Mutating a nanobody against a DUF2218 protein

Target, a DUF2218 domain-containing protein from Phenylobacterium sp. (possibly one domain of it): MRSSSTIVTDHSHLYMAQLCHHFVDGAVAVLRDREGRIAFEAGEVYLRSSPVTLMILAQAPEPEALSVLEQTVEDQLRRLAEREPDLDVEWRRAPQPVDARP

Starting nanobody: EVQLVESGGGLVQTGGSLRLSCTASGSIFRFFWMGWYRQVPGTQYELVAGIDIFGNTEYEDSVKGRFTISRDNAKNTLYLQMNSLKPEDTGMYYCAGANFENLKNSWGQGTQVTVSS

Predicted structure:
Amino acid sequence: MRSSSTIVTDHSHLYMAQLCHHFVDGAVAVLRDREGRIAFEAGEVYLRSSPVTLMILAQAPEPEALSVLEQTVEDQLRRLAEREPDLDVEWRRAPQPVDARP
Amino acid sequence: EVQLVESGGGLVQTGGSLRLSCTASGSIFRFFWMGWYRQVPGTQYELVAGIDIFGNTEYEDSVKGRFTISRDNAKNTLYLQMNSLKPEDTGMYYCAGANFENLKNSWGQGTQVTVSS
């Protein structure tokens, strides 16, 4: 199952880097250019930054595991973004990407 | 819309090898994950192998040790090296990619692999 959020912010690159750095001790995190990946036990999170957006995609096998990933990443992002308390972090669940999903 | 085009399928004897290629009309770097699927007509699609943009791979148990997935971002190409082929590997093989720009995935048209006894 997949879920995505596109967050409008001028600090997208900084937040992505801080998220990947924060989770490196409890998960496998990799940061490269404008892309990030965090491999949790429950599933995976992919990140992409542009000058004006942070895109986050979470993937997990079960709806409950997906919700855990969403909450985990969102909670940390909101702590990082204390000066932007009104960030719109809305998660949209895609249809199961059985056509391209593992 | 990014187009994916598979090539390299064909007829091969048991124990033989094939290398599948999938070329994207745009940068495959936009895909955070790409994979090869196979289908025997009338069955569900089976994931054969996947690779993410950082090079982490996954394989279906039945192909582990025989198949190798790789991606070359500079050539915008995804590969599947298939060794020690068996008749049960026969099927239509599809290249697929997942990107951030939409929640739909990109699929190729498929290339036939037939492994004879």
């Amino acid at each position: 199952m997949r879920s995505s959020s596109t967050i409008v912010t001028d600090h997208s690159h900084l937040y992505m880097a801080q998220l990947c750095h924060h989770f490196v001790d409890g998960a496998v995190a990799v940061l490269r250019d404008r892309e990030g990946r965090i491999a949790f036990e429950a599933g995976e999170v992919y990140l992409r930054s542009s000058p004006v957006t942070l895109m986050i995609l979470a993937q997990a096998p079960e709806p409950e595991a997906l919700s855990v990933l969403e909450q985990t990443v969102e909670d940390q992002l909101r702590r990082l973004a204390e000066r932007e308390p009104d960030l719109d972090v809305e998660w949209r669940r895609a249809p199961q990407p059985v056509d391209a999903r593992p | 819309e990014v187009q994916l085009v598979e090539s390299g399928g064909g007829l091969v004897q048991t124990g033989g090898s094939l290398r599948l290629s999938c070329t994207a009309s745009g940068s495959i770097f936009r895909f955070f994950w790409m994979g090869w699927y196979r289908q025997v007509p009338g069955t569900q699609y089976e994931l054969v192998a996947g690779i993410d943009i950082f090079g982490n791979t996954e394989y279906e148990d039945s192909v582990k040790g025989r198949f190798t997935i790789s991606r070359d971002n500079a050539k915008n190409t995804l590969y599947l090296q298939m060794n020690s082929l068996k008749p049960e590997d026969t099927g239509m093989y599809y290249c697929a990619g997942a990107n951030f720009e939409n929640l739909k995935n990109s699929w190729g048209q498929g290339t036939q692999v037939t492994v004879s006894s």

The site lies mainly on target strands, where Tyr46, Met55 and Leu57 offer hydrophobic surface among Arg2, Arg32, Arg37 and Arg48. All three of the binder's CDR loops face it. Numbering is sequential along each chain and follows no antibody scheme. Every structure and outcome here is a computed prediction, untested by experiment. Each mutant is made from, and compared with, the working design, the best one so far.

1. Problem: How would R30S change the interaction with the target? Solution: It is predicted to weaken it. Binder Arg30, in CDR1, only grazes target Arg48, yet with serine no reliable complex emerges. So light a contact does not explain the loss. The starting sequence remains the working design.

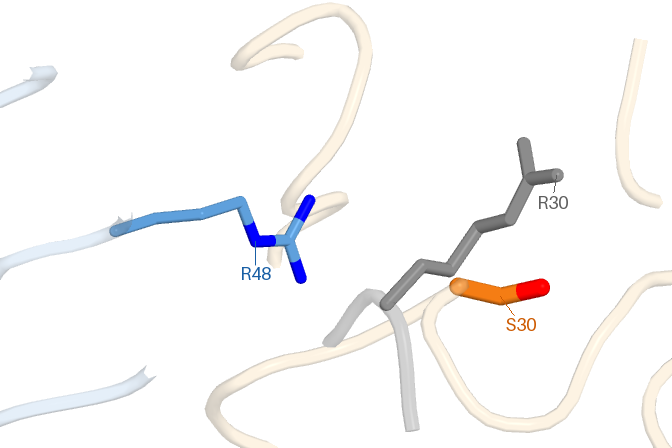
R30S laid onto the earlier pose near target Arg48, with the old side chain gray, the new one orange and the target blue. Dashes in these pictures mark polar contacts in a single prediction; the text goes by what most predictions agree on, which may be fewer bonds.

2. Problem: Is the F32M+I53Y mutant a weaker or stronger partner for the target? Solution: Much weaker, the model suggests. Binder Phe32 (CDR1) rests against target Tyr46 and Leu57, while the backbone of binder Ile53 (CDR2) hydrogen-bonds to target Arg32. The mutant has no dependable placement. Losing a flat ring or adding a bulky one could each spoil the fit, and both mutations are dropped.

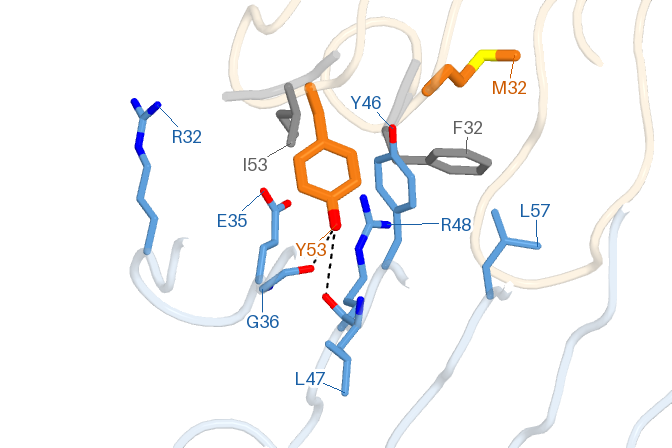
F32M+I53Y among target Arg32, Glu35, Tyr46 and Leu57.

3. Problem: Would the binder bind better or worse after I28S? Solution: Far worse, by prediction. Binder Ile28, in CDR1, has no lasting target contact, but the serine mutant cannot be docked with confidence. The contacts offer no reason; perhaps the hydrophobic side chain supports the loop's shape. Isoleucine stays.

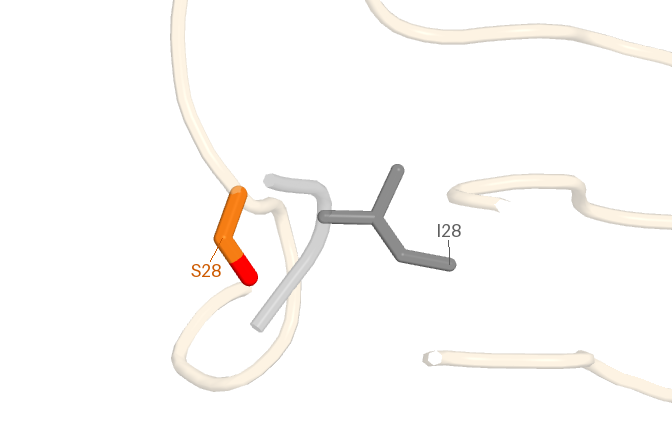
I28S laid onto the earlier pose, with no target residue close enough to draw.

4. Problem: What is the expected affinity change for R30Y? Solution: A large decrease. Binder Arg30 merely brushes target Arg48, but tyrosine, like serine, leaves the binding mode uncertain. With both a small and a large replacement doing worse, arginine may serve CDR1 in a way the contacts do not reveal. It is retained.

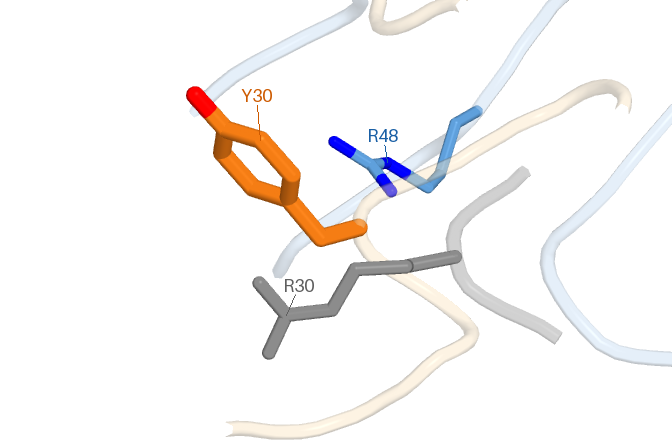
R30Y beside target Arg48.

5. Problem: Does K104S improve complementarity at the interface? Solution: Yes, predicted binding improves. Neither lysine nor serine at this CDR3 position holds a steady contact with the target. One possible explanation is that removing a positive charge eases the approach to an arginine-rich surface. K104S enters the working design.

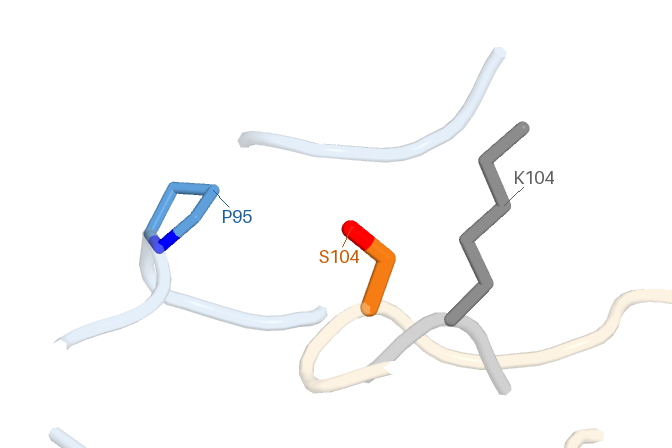
K104S near target Pro95.

6. Problem: How would N56E+S104N change the interaction? Solution: It likely wouldn't change it, according to the model. In CDR2, binder Glu56 leans on target Arg37, which asparagine only skimmed. Binder Asn104 now lightly touches target Arg2 and Ala94 through Gln96. Elsewhere, binder Tyr37 meets target Asp99, and binder Leu103 and Asn105 gain hydrogen bonds to target Arg2 and Val98, respectively. The added contacts bring no net advantage, so the working design stands.

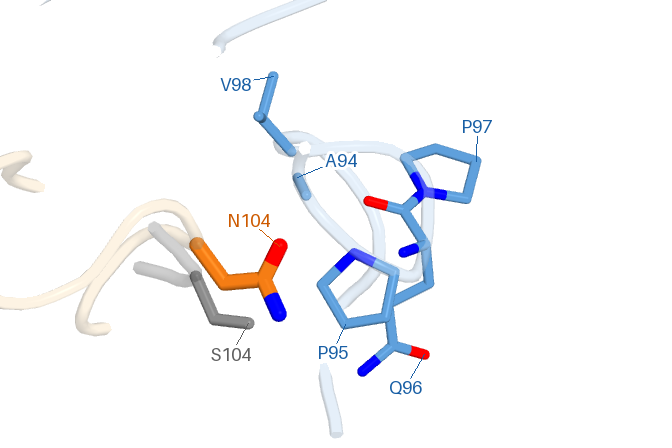
S104N alongside target Ala94 through Val98.

7. Problem: With Ser104 in place, is the I28S mutant a weaker or stronger partner? Solution: Much weaker, the prediction indicates. Binder Ile28 still makes no persistent target contact, and serine again leaves the complex unresolved. The repeat supports an indirect role in CDR1, and isoleucine is kept.

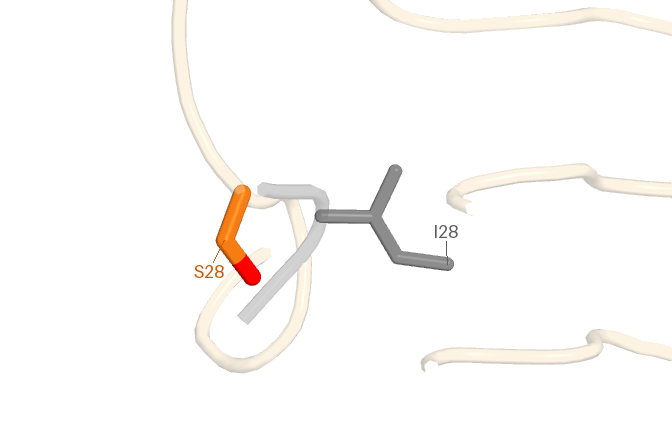
I28S superimposed on the earlier pose, with no target residue in drawing range.

8. Problem: Would the binder bind better or worse after I53E+N105Y? Solution: Far worse, as modelled. Binder Ile53 lies against target Glu35 besides its backbone bond to target Arg32, and binder Asn105 (CDR3) hydrogen-bonds to target Arg2. No convincing arrangement survives the mutations. Glutamate might repel target Glu35, and tyrosine might be too long to replace the amide, but their effects cannot be separated. Neither is adopted.

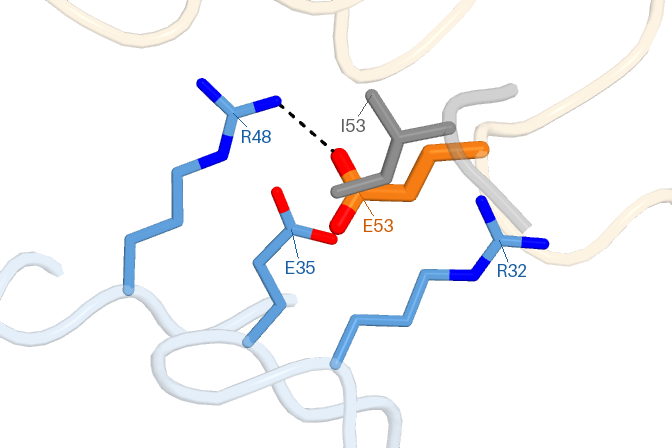
I53E among target Arg32, Glu35 and Arg48.

9. Problem: What is the expected affinity change for N56R? Solution: A large decrease. Binder Asn56 sits at the edge of target Arg37, and with arginine the model finds no trustworthy pose. Repulsion between the two positive charges is plausible, especially as glutamate was tolerated here in mutant 6. Asparagine remains.

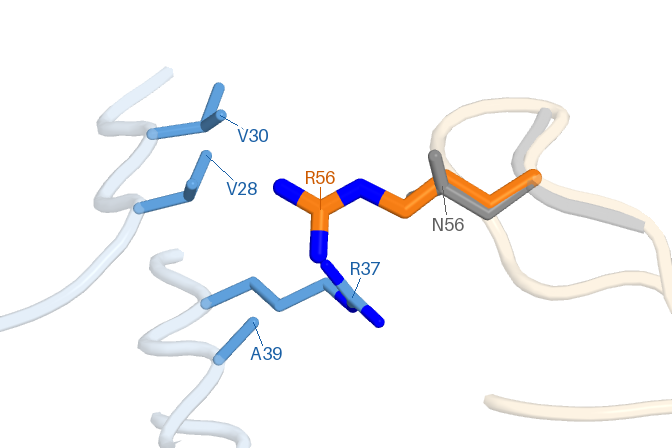
N56R laid onto the earlier pose near target Val28, Val30, Arg37 and Ala39.

10. Problem: Does F54R+F100L improve complementarity? Solution: No, predicted binding worsens sharply. Binder Phe54 (CDR2) covers target Val30, Arg32 and Glu35 through Arg37. Binder Phe100 (CDR3) covers target Tyr46 through Arg48 and Met55 through Leu57. Without these rings, the binder has no well-defined position. Arginine brings positive charge to a positive patch and leucine offers less surface, so either could be responsible. Both phenylalanines stay.

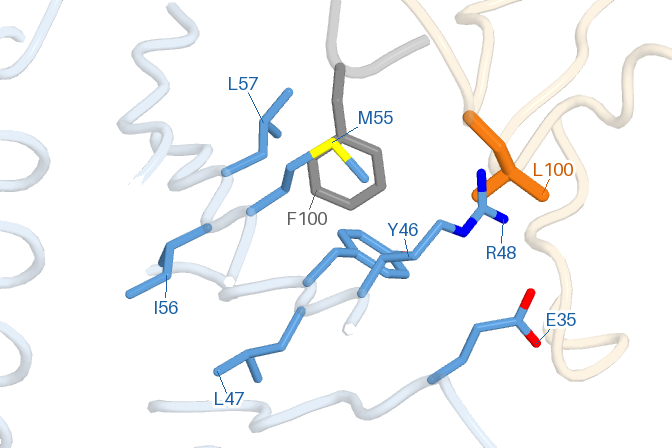
F100L laid onto the earlier pose among target Tyr46, Leu47, Arg48, Met55 and Leu57.

11. Problem: How would F100Y+S104R change the interaction? Solution: It is predicted to weaken it. Binder Tyr100 keeps target Tyr46, Arg48 and Met55 but loses Leu47, Ile56 and Leu57. Binder Arg104, like serine, finds no steady partner. Binder Phe32 gains contact with target Arg2, while binder Leu103 loses target Arg92. Poorer packing, the restored positive charge or both may be the cause. The pair is set aside.

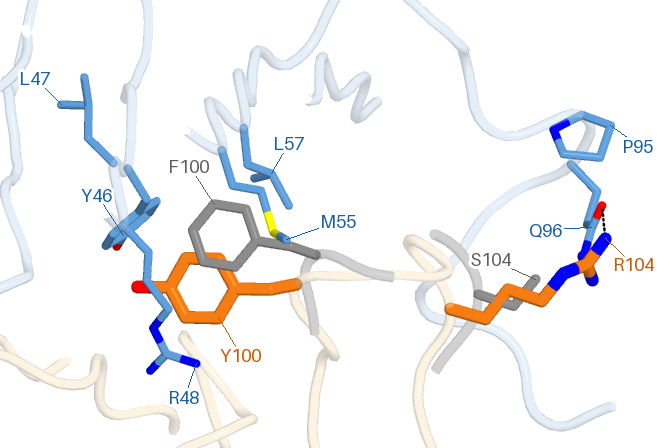
F100Y+S104R with target Tyr46, Arg48, Met55, Leu57, Pro95 and Gln96.

12. Problem: Is the I53Q mutant a weaker or stronger partner? Solution: Weaker, the model suggests. Binder Gln53 keeps the backbone bond to target Arg32 and adds a hydrogen bond to target Arg48, but gives up isoleucine's packing against target Glu35. Binder Tyr37, Tyr94 and Asn105 also gain contacts with target Asp99, Arg101 and Val98, respectively. A nonpolar fit here seems worth more than the new polar bonds, and isoleucine stays.

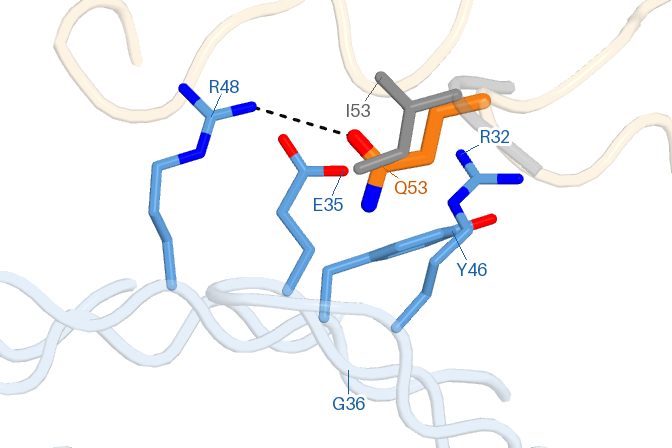
I53Q among target Arg32, Glu35, Tyr46 and Arg48.

13. Problem: Would the binder bind better or worse after F29S+L103I? Solution: Better, by prediction. In CDR1, binder Ser29 preserves phenylalanine's backbone bond to target Arg48. In CDR3, binder Ile103 keeps target Ser4 and Ala94, trades Arg92 and Arg93 for Arg2, Ser3 and Leu57, and bonds to Arg2 through its backbone. Binder Phe32, Tyr37 and Asn105 gain target Arg2, Asp99 and Val98, respectively, though binder Phe100 loses target Ile56. Isoleucine's branching may fit the strands better, but neither mutation is tested alone. Both join the working design.

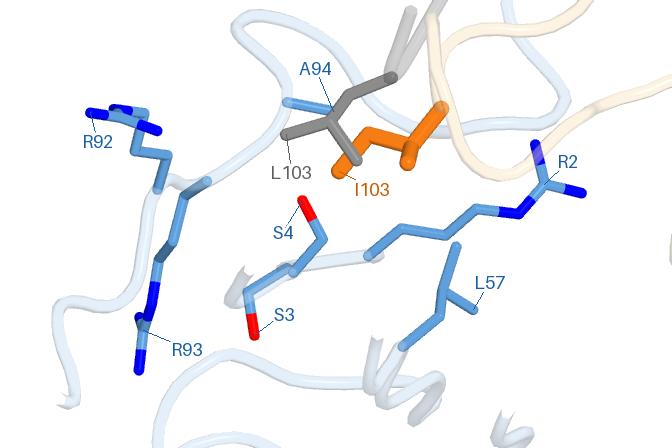
L103I with target Arg2, Ser3, Ser4, Leu57 and Arg92 through Ala94.

14. Problem: What is the expected affinity change for D52E+I53L? Solution: None to speak of. In CDR2, binder Glu52 retains aspartate's salt bridge to target Arg37 and its packing on target Tyr46, but loses the hydrogen bond to that tyrosine. Binder Leu53 keeps isoleucine's contacts and also reaches target Tyr46. Binder Arg30 gains a backbone bond to target Arg48, while their like charges draw close. These gains and losses may cancel. The working design is unchanged.

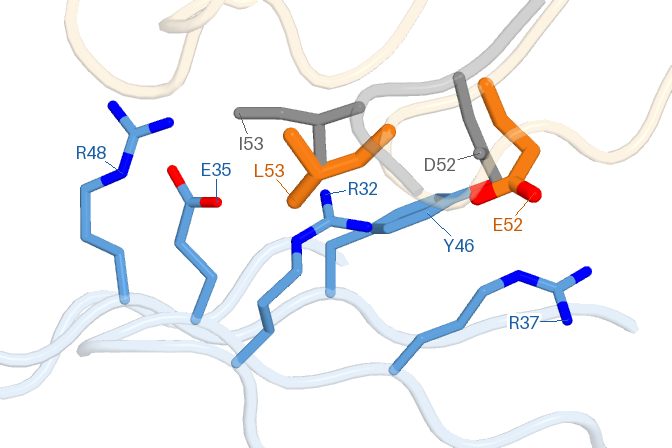
D52E+I53L among target Arg32, Glu35, Arg37 and Tyr46.

15. Problem: Does F100Y alone improve complementarity? Solution: No, predicted binding worsens. Binder Tyr100 touches the same target residues as phenylalanine (Tyr46, Leu47, Arg48, Met55 and Leu57) and adds a hydrogen bond to the backbone of target Leu47. Burying the hydroxyl may cost more than that bond repays, which would also fit mutant 11. Phenylalanine is kept.

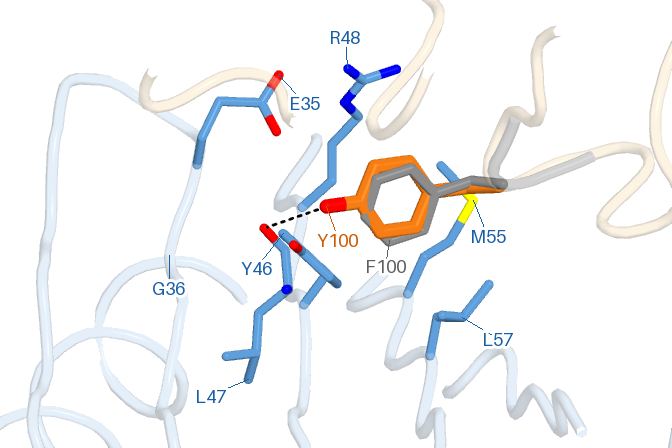
F100Y among target Tyr46, Leu47, Arg48, Met55 and Leu57.

16. Problem: How would I53V change the interaction? Solution: It is predicted to weaken it greatly. Binder Ile53 bonds to target Arg32 through its backbone and presses against target Glu35; valine, one carbon smaller, gives no settled complex. Since leucine was tolerated alongside D52E, the position seems to need sufficient length as well as nonpolar character. Isoleucine remains.

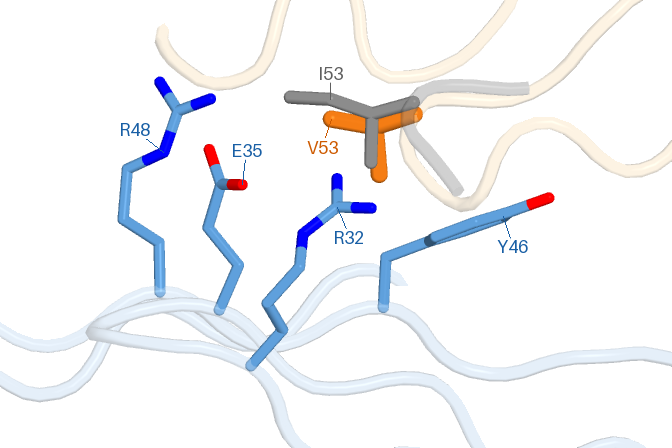
I53V laid onto the earlier pose near target Arg32, Glu35, Tyr46 and Arg48.

17. Problem: Is the N99T mutant a weaker or stronger partner? Solution: Stronger, the model suggests. Asparagine and threonine at this CDR3 position both just graze target Leu57, so the contacts do not account for the gain. The branched threonine might steady the loop next to binder Phe100. N99T is carried forward.

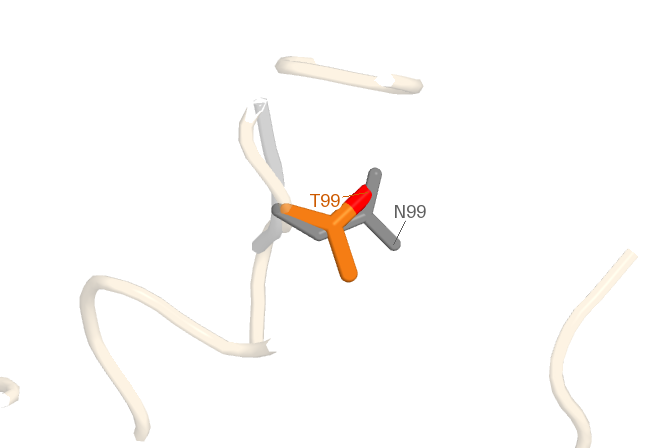
N99T, with no target residue near enough to draw.

18. Problem: Would the binder bind better or worse after N105L? Solution: Far worse, as modelled. Binder Asn105 hydrogen-bonds to target Arg2 and the backbone of target Val98. Leucine's side chain can make neither bond and only brushes target Arg2, and binder Tyr37 loses contact with target Asp99. The amide probably helps hold these two stretches of the target against the binder. Asparagine stays.

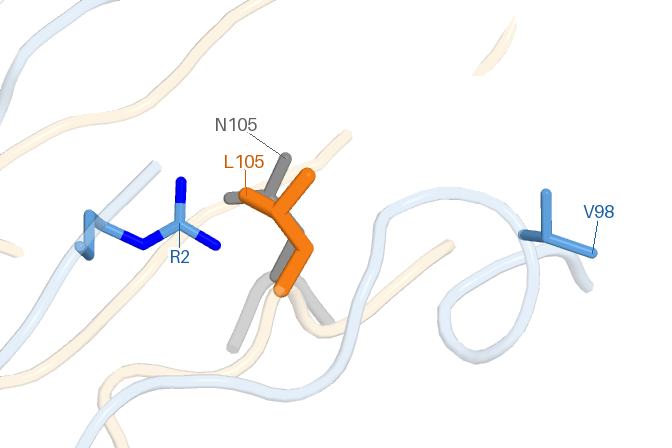
N105L beside target Arg2 and Val98.

The best design overall is mutant 17, which carries F29S+N99T+L103I+K104S. Its predicted binding is far better than that of the starting nanobody, with moderate confidence in the modelled interface.

Final nanobody: EVQLVESGGGLVQTGGSLRLSCTASGSISRFFWMGWYRQVPGTQYELVAGIDIFGNTEYEDSVKGRFTISRDNAKNTLYLQMNSLKPEDTGMYYCAGATFENISNSWGQGTQVTVSS

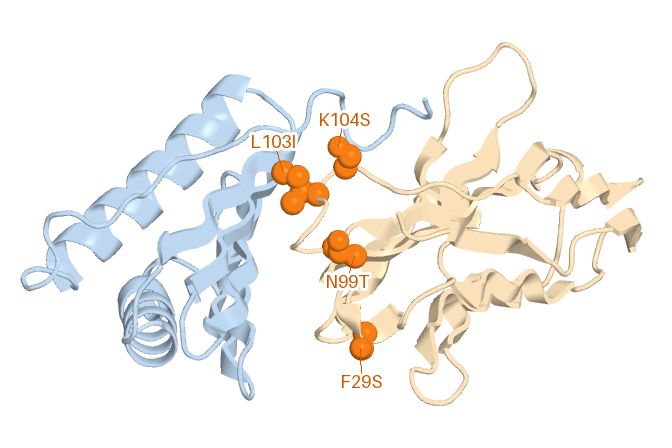
The final complex, with the target pale blue, the binder pale orange and side chains that differ from the start as orange spheres.

For this target, the predictions favor phenylalanines at binder positions 32, 54 and 100. The first and last share target Tyr46 and Leu57, while binder Phe54 covers the patch around target Arg32 and Arg37. Only position 100 is tested alone, and there even an added hydroxyl is unfavorable. They also favor an acid at binder position 52 to pair with target Arg37, a nonpolar side chain of isoleucine's size at 53, and asparagine at 105 to bridge target Arg2 and Val98.

Threonine at binder position 99 and serine at 104 are preferred despite little direct contact, as is the combination of Ser29 and Ile103. The binder's framework completes the modelled interface, with Tyr37, Tyr45, Tyr94, Trp107 and Gly108 meeting target Asp99 through Arg101, although none of them is mutated. The predictions argue against positive charge at binder positions 56 and 104, a shorter or polar side chain at 53, and replacing binder Ile28 or Arg30 just because they make so little contact with the target.